# Tuning a minibinder against a bacterial ArsR family regulator

The starting design is an 86-residue minibinder that lays its β-sheet across the helices of a bacterial ArsR family transcriptional regulator.

Target: MQRTLLTLAEPNRFNIVELLKKGPKSVGDIVQALGISQPHVSRHLRILSEVGIVSSRREAQLRIYSLEAGPFQELDEWFDSFSVLWEERFDQFETYMLDYKKKEEL

Starting binder: GSLKIFPFLLKKKDENGELPAKLLIFVVEPDDDDGRYLVLFKIYKEGGKSRMYLALFDSEEEASDFLEEIKEFFEDNEVAEEEEDQ

Structure prediction before any mutation:
């Protein structure tokens, strides 16, 4: 989950994800839509693929990239893990987040 | 570099005094100069409907301005306290 957030906090990778929400795209389609060089697009796609945000398949001589739902489903579940806030128990939430920050401090 | 997450819980009552939505917001600070501020939030409505949103900002100021706009939209409801890193 933290890797997903850090990966998306880069403008080019964020924009690739926004584009892929519209459907699968070839590398060439992404290059044309974003106006950045193919080596840069390919690097960002590799990074996105390594964290599981995108996947690819070969279709003839093209490599087609698609958005994967898994990392976003994990984010959605993470939001829902704070259900105590819906029960108006801010003290429990505050304690939970302070413990979470200590785990991430390193 | 560090990842910092600042949770905000905002609630809004409608004109009938019901609580039709709750908003949970997290702000992710970049861990280097090339990163951007990522704001993610989820709106929870009665009936189990929910939607998750992500927004990217070039600076802390822009992210802070967005948060203030959202807080003003929810000003008739409880506002979660902002936590600071140590």
């Amino acid at each position: 989950m933290q890797r997903t957030l850090l990966t998306l906090a880069e403008p080019n990778r964020f924009n690739i994800v926004e584009l892929l929400k519209k459907g699968p795209k070839s590398v060439g389609d992404i290059v044309q839509a974003l106006g950045i060089s193919q080596p840069h697009v390919s690097r960002h796609l590799r990074i996105l693929s390594e964290v599981g945000i995108v996947s690819s398949r070969r279709e003839a001589q093209l490599r087609i990239y698609s958005l994967e739902a898994g990392p976003f489903q994990e984010l959605d579940e993470w939001f829902d893990s704070f259900s105590v806030l819906w029960e108006e128990r801010f003290d429990q939430f505050e304690t939970y987040m302070l413990d979470y920050k200590k785990k991430e401090e390193l | 570099g560090s990842l910092k997450i600042f949770p905000f819980l905002l609630k809004k009552k409608d004109e009938n005094g019901e609580l039709p939505a709750k908003l949970l917001i997290f702000v992710v600070e970049p861990d280097d100069d090339d990163g951007r501020y990522l704001v993610l939030f989820k709106i929870y409505k009665e009936g189990g409907k929910s939607r998750m949103y992500l927004a990217l900002f070039d600076s802390e100021e822009e992210a802070s301005d967005f948060l203030e706009e959202i807080k003003e939209f929810f000003e008739d409801n409880e506002v979660a306290e902002e936590e600071e890193d140590q």

Binder L24 and F26 rest on the aromatic patch around target F79 and F82, while binder L38, L54 and L56 cover target F14. Binder K42 forms salt bridges with target D76 and D80.

All structures here are models, and every verdict on binding comes from calculation rather than experiment. Each round makes replacements in the baseline, the best binder so far.

## Round 1: K11R, F26I

This pair is predicted to improve binding greatly and becomes the baseline. I26 keeps the phenylalanine's contacts with target W78, F79 and F82 but gives up M97, while R11 has no steady contact. The binder shifts, bringing its I5 onto target F82 and its P7 onto target W86. A smaller side chain at 26 may let the sheet settle better, though neither replacement is tested alone.

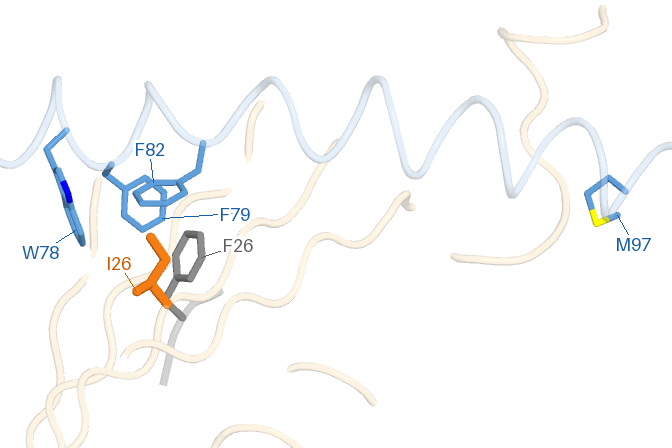
F26I beside target W78, F79, F82 and M97, with the old side chain gray, the new one orange and target residues blue. In every panel, a dashed line is a polar contact in that particular model; the text counts only contacts that most of the models share.

## Round 2: K22M, L24F, K42Y

The calculation strongly disfavors this set and finds no reliable pose. In the baseline, K22 lies against target W86, L24 against F79, F82 and W86, and K42 pairs with the target's aspartates. Lost charge pairing and crowding at 24 are both plausible causes.

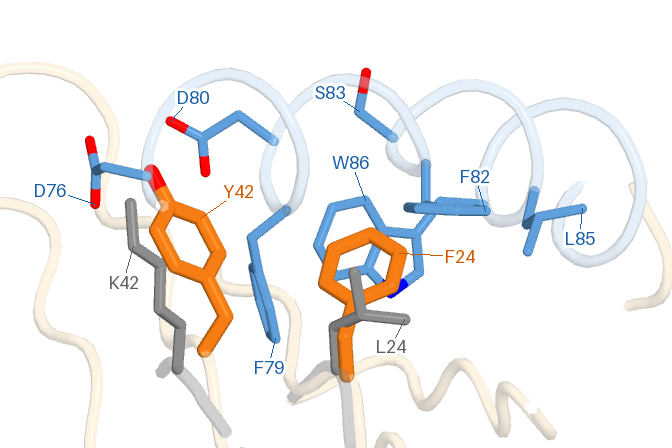
K42Y and L24F laid onto the earlier pose, near target D76, F79, D80, F82 and W86.

## Round 3: K22M, L24F, K42H

Binding is again predicted to be greatly impaired, with no trustworthy placement. Histidine is shorter than lysine and mostly neutral, so it is a poor partner for target D76 and D80. The repeated K22M and L24F could also be responsible.

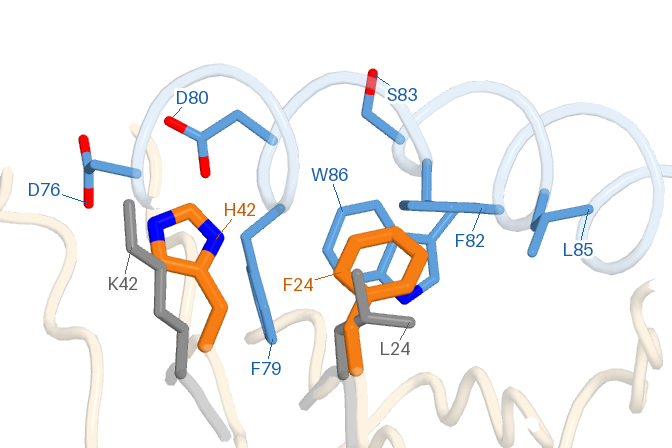
L24F and K42H laid onto the earlier pose, near target D76, F79, D80, F82 and W86.

## Round 4: F41W, M52L, Q86N

These replacements are favored by the calculation and join the baseline. Loop residue L52 retains methionine's packing on target L75 and F79 but no longer touches D76. W41 only grazes target F79, as phenylalanine did, and position 86 stays clear of the target. Leucine may suit this hydrophobic spot, but the contacts do not establish the source of the gain.

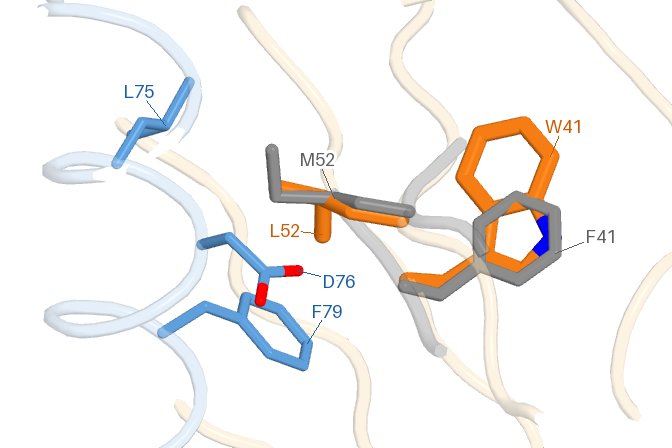
M52L and F41W with target L75, D76 and F79.

## Round 5: L52Y, L56W

A large loss of binding is predicted, and the model cannot place the binder with confidence. The baseline's L52 sits on target L75 and F79, and its L56 on target A9, E10, P11 and F14. One or both sites may lack room for a large ring.

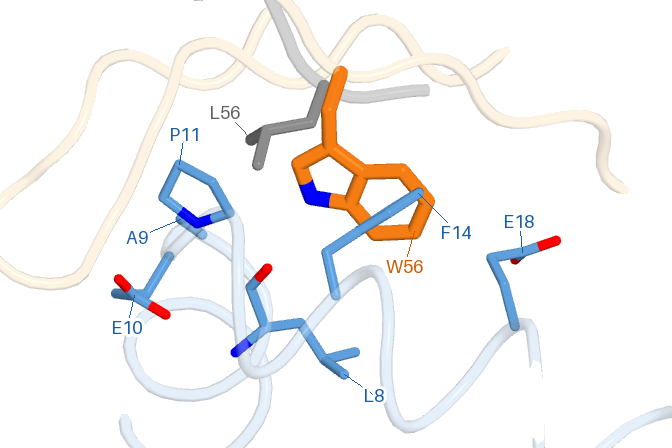
L56W laid onto the earlier pose, near target A9, E10, P11 and F14.

## Round 6: L24K, D58E

The calculation disfavors this pair. K24 still reaches target F79 but trades F82 for W86, and binder K22 loses W86 as the pose moves. E58 merely brushes target P11. Putting a charge against the aromatic patch is the likelier cost.

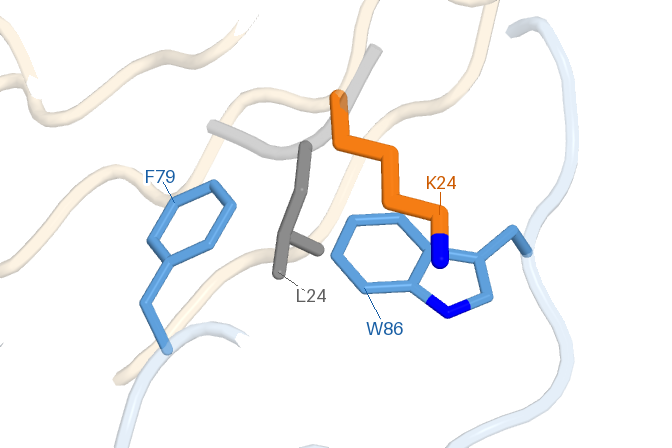
L24K with target F79 and W86, the old binder laid onto the new pose.

## Round 7: L9K, L56N, E84K

Together these are predicted to impair binding severely. Position 9 leaves target F90 and F93 for W86. N56 hydrogen-bonds to the backbone of target A9 and keeps F14, but loses E10 and P11; K84 makes no lasting contact. The new hydrogen bond apparently cannot make up for the lost leucine packing.

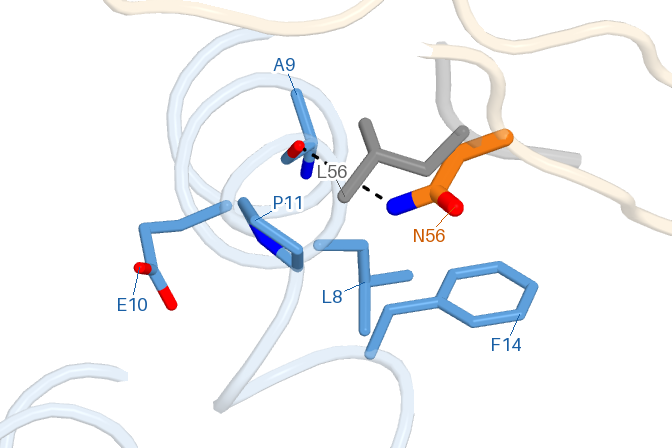
L56N with target L8, A9, E10, P11 and F14.

## Round 8: K42I, D85F

This variant is heavily disfavored by the calculation. I42 still packs on target F79 but cannot form salt bridges with D76 and D80. In the shifted pose, binder L24 also loses target F79, and binder I26 loses F82. With position 85 away from the interface, the missing charge is the probable cause.

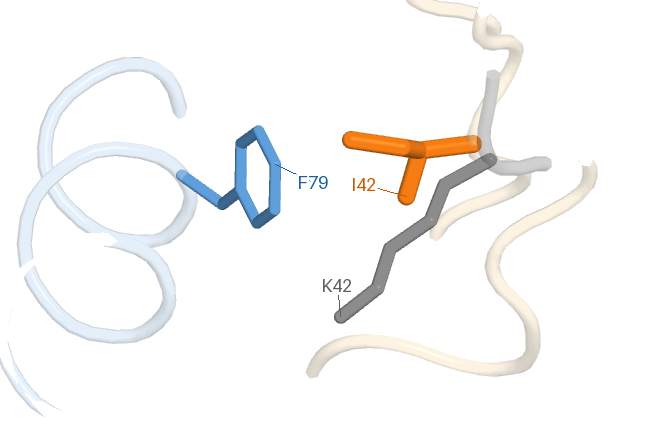
K42I with target F79, the old binder laid onto the new pose.

## Round 9: L9I, L24I, D31Q

The trio is predicted to impair binding. I9 holds target F90 but drops F93, I24 exchanges target F82 for S83, and Q31 hardly meets the target. Isoleucine is as hydrophobic as leucine but branches nearer the backbone, so shape may matter here.

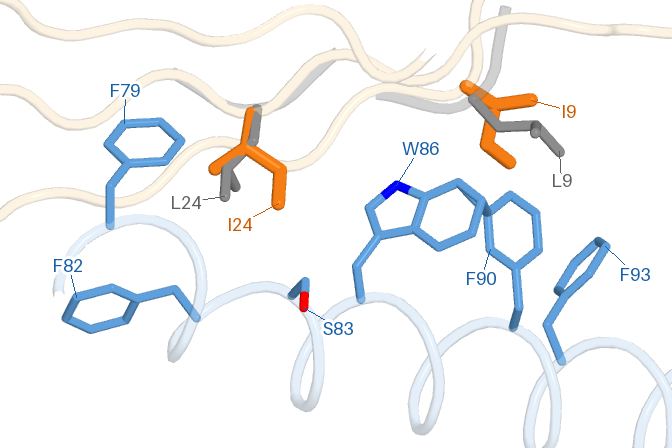
L24I and L9I with target F79, F82, S83, W86, F90 and F93.

## Round 10: L9F, R36V, N86F

Predicted binding is essentially unchanged, and the baseline stays. F9 moves from target F90 and F93 to W86. V36 keeps arginine's contact with target P11 and adds A9, while F86 has no steady partner. Gains and losses may cancel, or these positions may simply tolerate some variation.

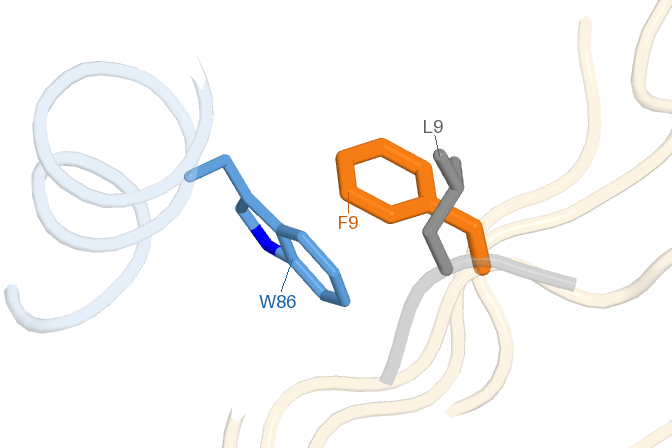
L9F with target W86, the old binder laid onto the new pose.

## Round 11: R36I, E46D

The calculation disfavors these replacements. Like valine, I36 adds target A9 to P11, and position 46 remains out of contact. This time binder L38 slips off target F14, which may contribute, but the contacts at 36 do not explain the difference from round 10.

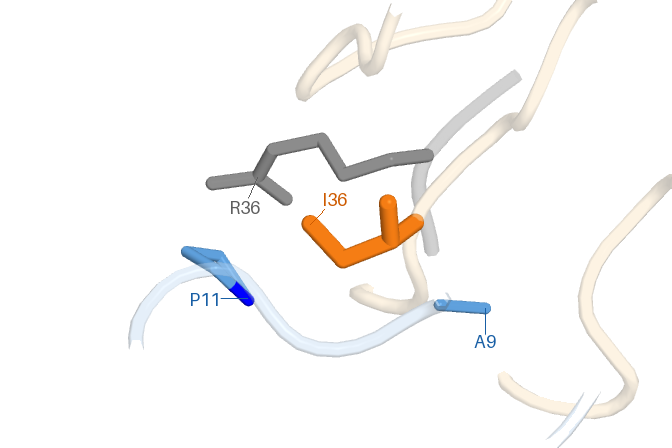
R36I with target A9 and P11.

## Round 12: K13Y, L24K

This combination is predicted to impair binding. K24 gains a salt bridge with target E87 and touches S83 and W86, yet again loses F82. Binder I5 also leaves that ring, and Y13 only skims target E94. As in round 6, lysine seems a poor substitute for leucine's packing.

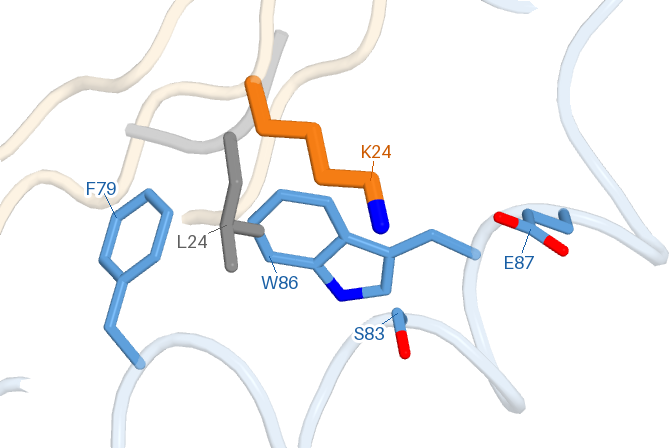
L24K with target F79, S83, W86 and E87, the old binder laid onto the new pose.

## Round 13: K42H, N86Q

The pair is strongly disfavored by the calculation, which yields no dependable pose. N86Q only restores the starting residue at a position outside the interface. That points to K42H, and probably to the loss of lysine's pairing with target D76 and D80.

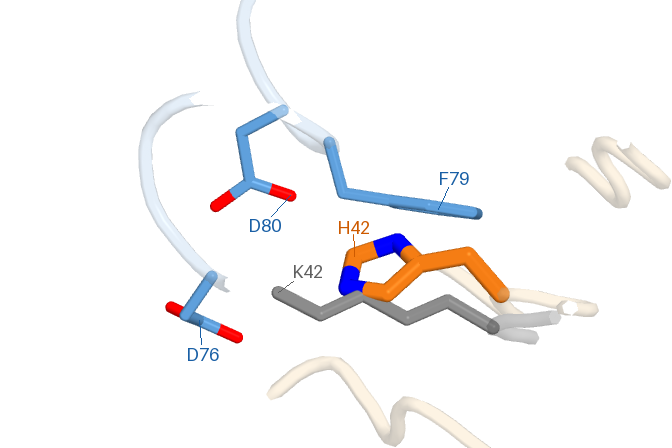
K42H laid onto the earlier pose, near target D76, F79 and D80.

## Round 14: L9R, L24Y

These are predicted to impair binding sharply. R9 forms salt bridges with target E87, D91 and E94, keeping F90 but losing F93. Y24 hydrogen-bonds to target E87 but abandons F82, while binder K22 and Y44 come off target W86. Exposed polar contacts compete with water and may not repay the lost aromatic packing.

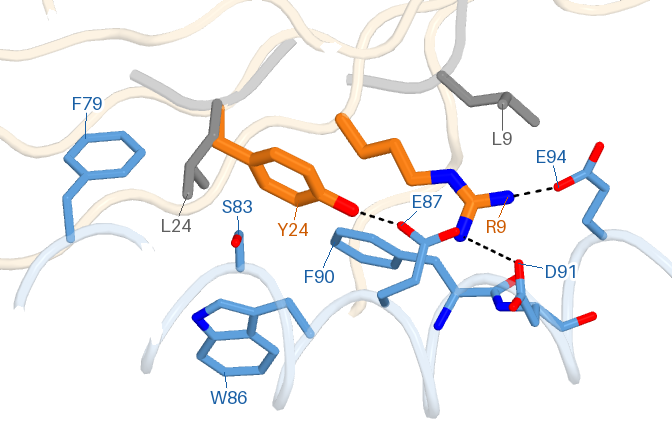
L24Y and L9R with target F79, W86, E87, F90, D91 and E94.

## Round 15: L3I, W41A, S64L

The calculation disfavors this set by a wide margin, and the contacts say little about why. I3 packs on target W78 as leucine did, position 41 still just grazes target F79, and helix position 64 stays clear of the target. Removing tryptophan's bulk might unsettle the binder's own fold.

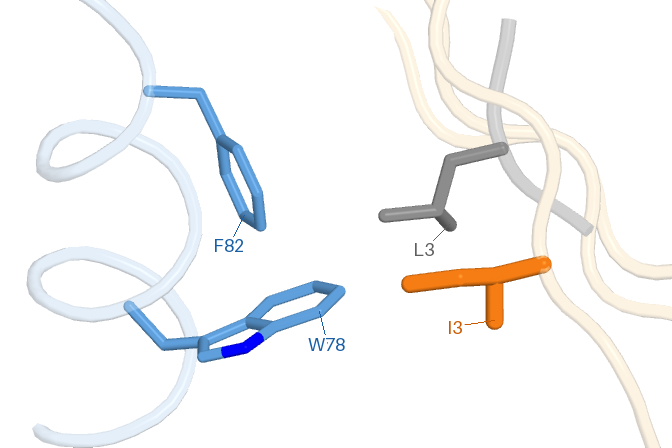
L3I with target W78 and F82.

## Round 16: L9M, V28L, L40F

This variant is predicted to impair binding. M9 keeps target F90 but swaps F93 for W86. The larger L28 and F40 keep their old partners, target L5 for both, plus L75 and F79 for F40. Binder L38 loses target L5, which suggests crowding.

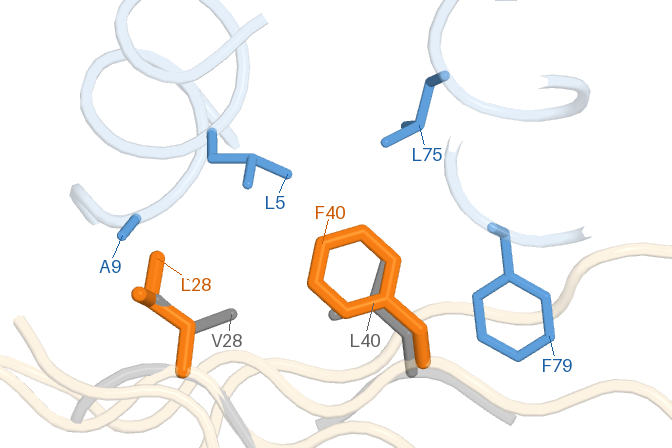
L40F and V28L with target L5, A9, L75 and F79, the old binder laid onto the new pose.

## What this target wants

The best design comes from round 4 and carries K11R, F26I, F41W, M52L and Q86N. It is predicted to bind far better than the start, with a confidently modelled interface.

Final binder: GSLKIFPFLLRKKDENGELPAKLLIIVVEPDDDDGRYLVLWKIYKEGGKSRLYLALFDSEEEASDFLEEIKEFFEDNEVAEEEEDN

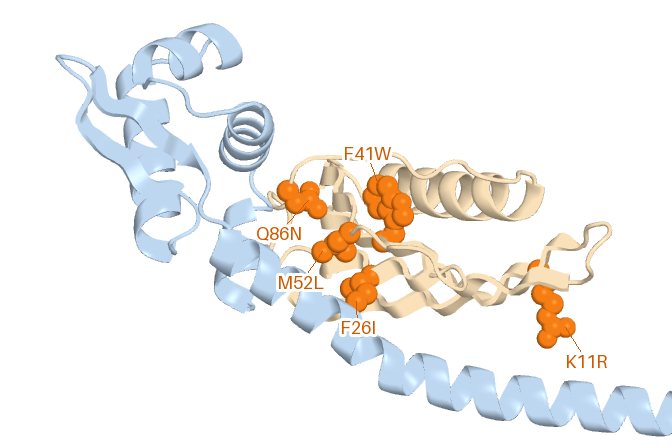
The final complex, with the target pale blue, the binder pale orange and side chains that differ from the start as orange spheres.

The predictions favor a sheet of medium-sized aliphatic side chains against the target's hydrophobic face. Binder L24 and I26 cover target F79 and F82, L40 and L52 cover L75 and F79, and L38, L54 and L56 cover F14. Binder L9 meets target F90 and F93, though a variant with phenylalanine there holds level.

The clearest preference is for lysine at binder 42, facing target D76 and D80, beside binder Y44's hydrogen bond to D80. Leucine is also favored at 24, where every modelled alternative loses target F82.

Since the replacements come in groups, the cautions are inferences: avoid neutralizing position 42, putting large rings at 24, 40, 52 or 56, and trading hydrophobic packing for polar contacts at the edge of the interface.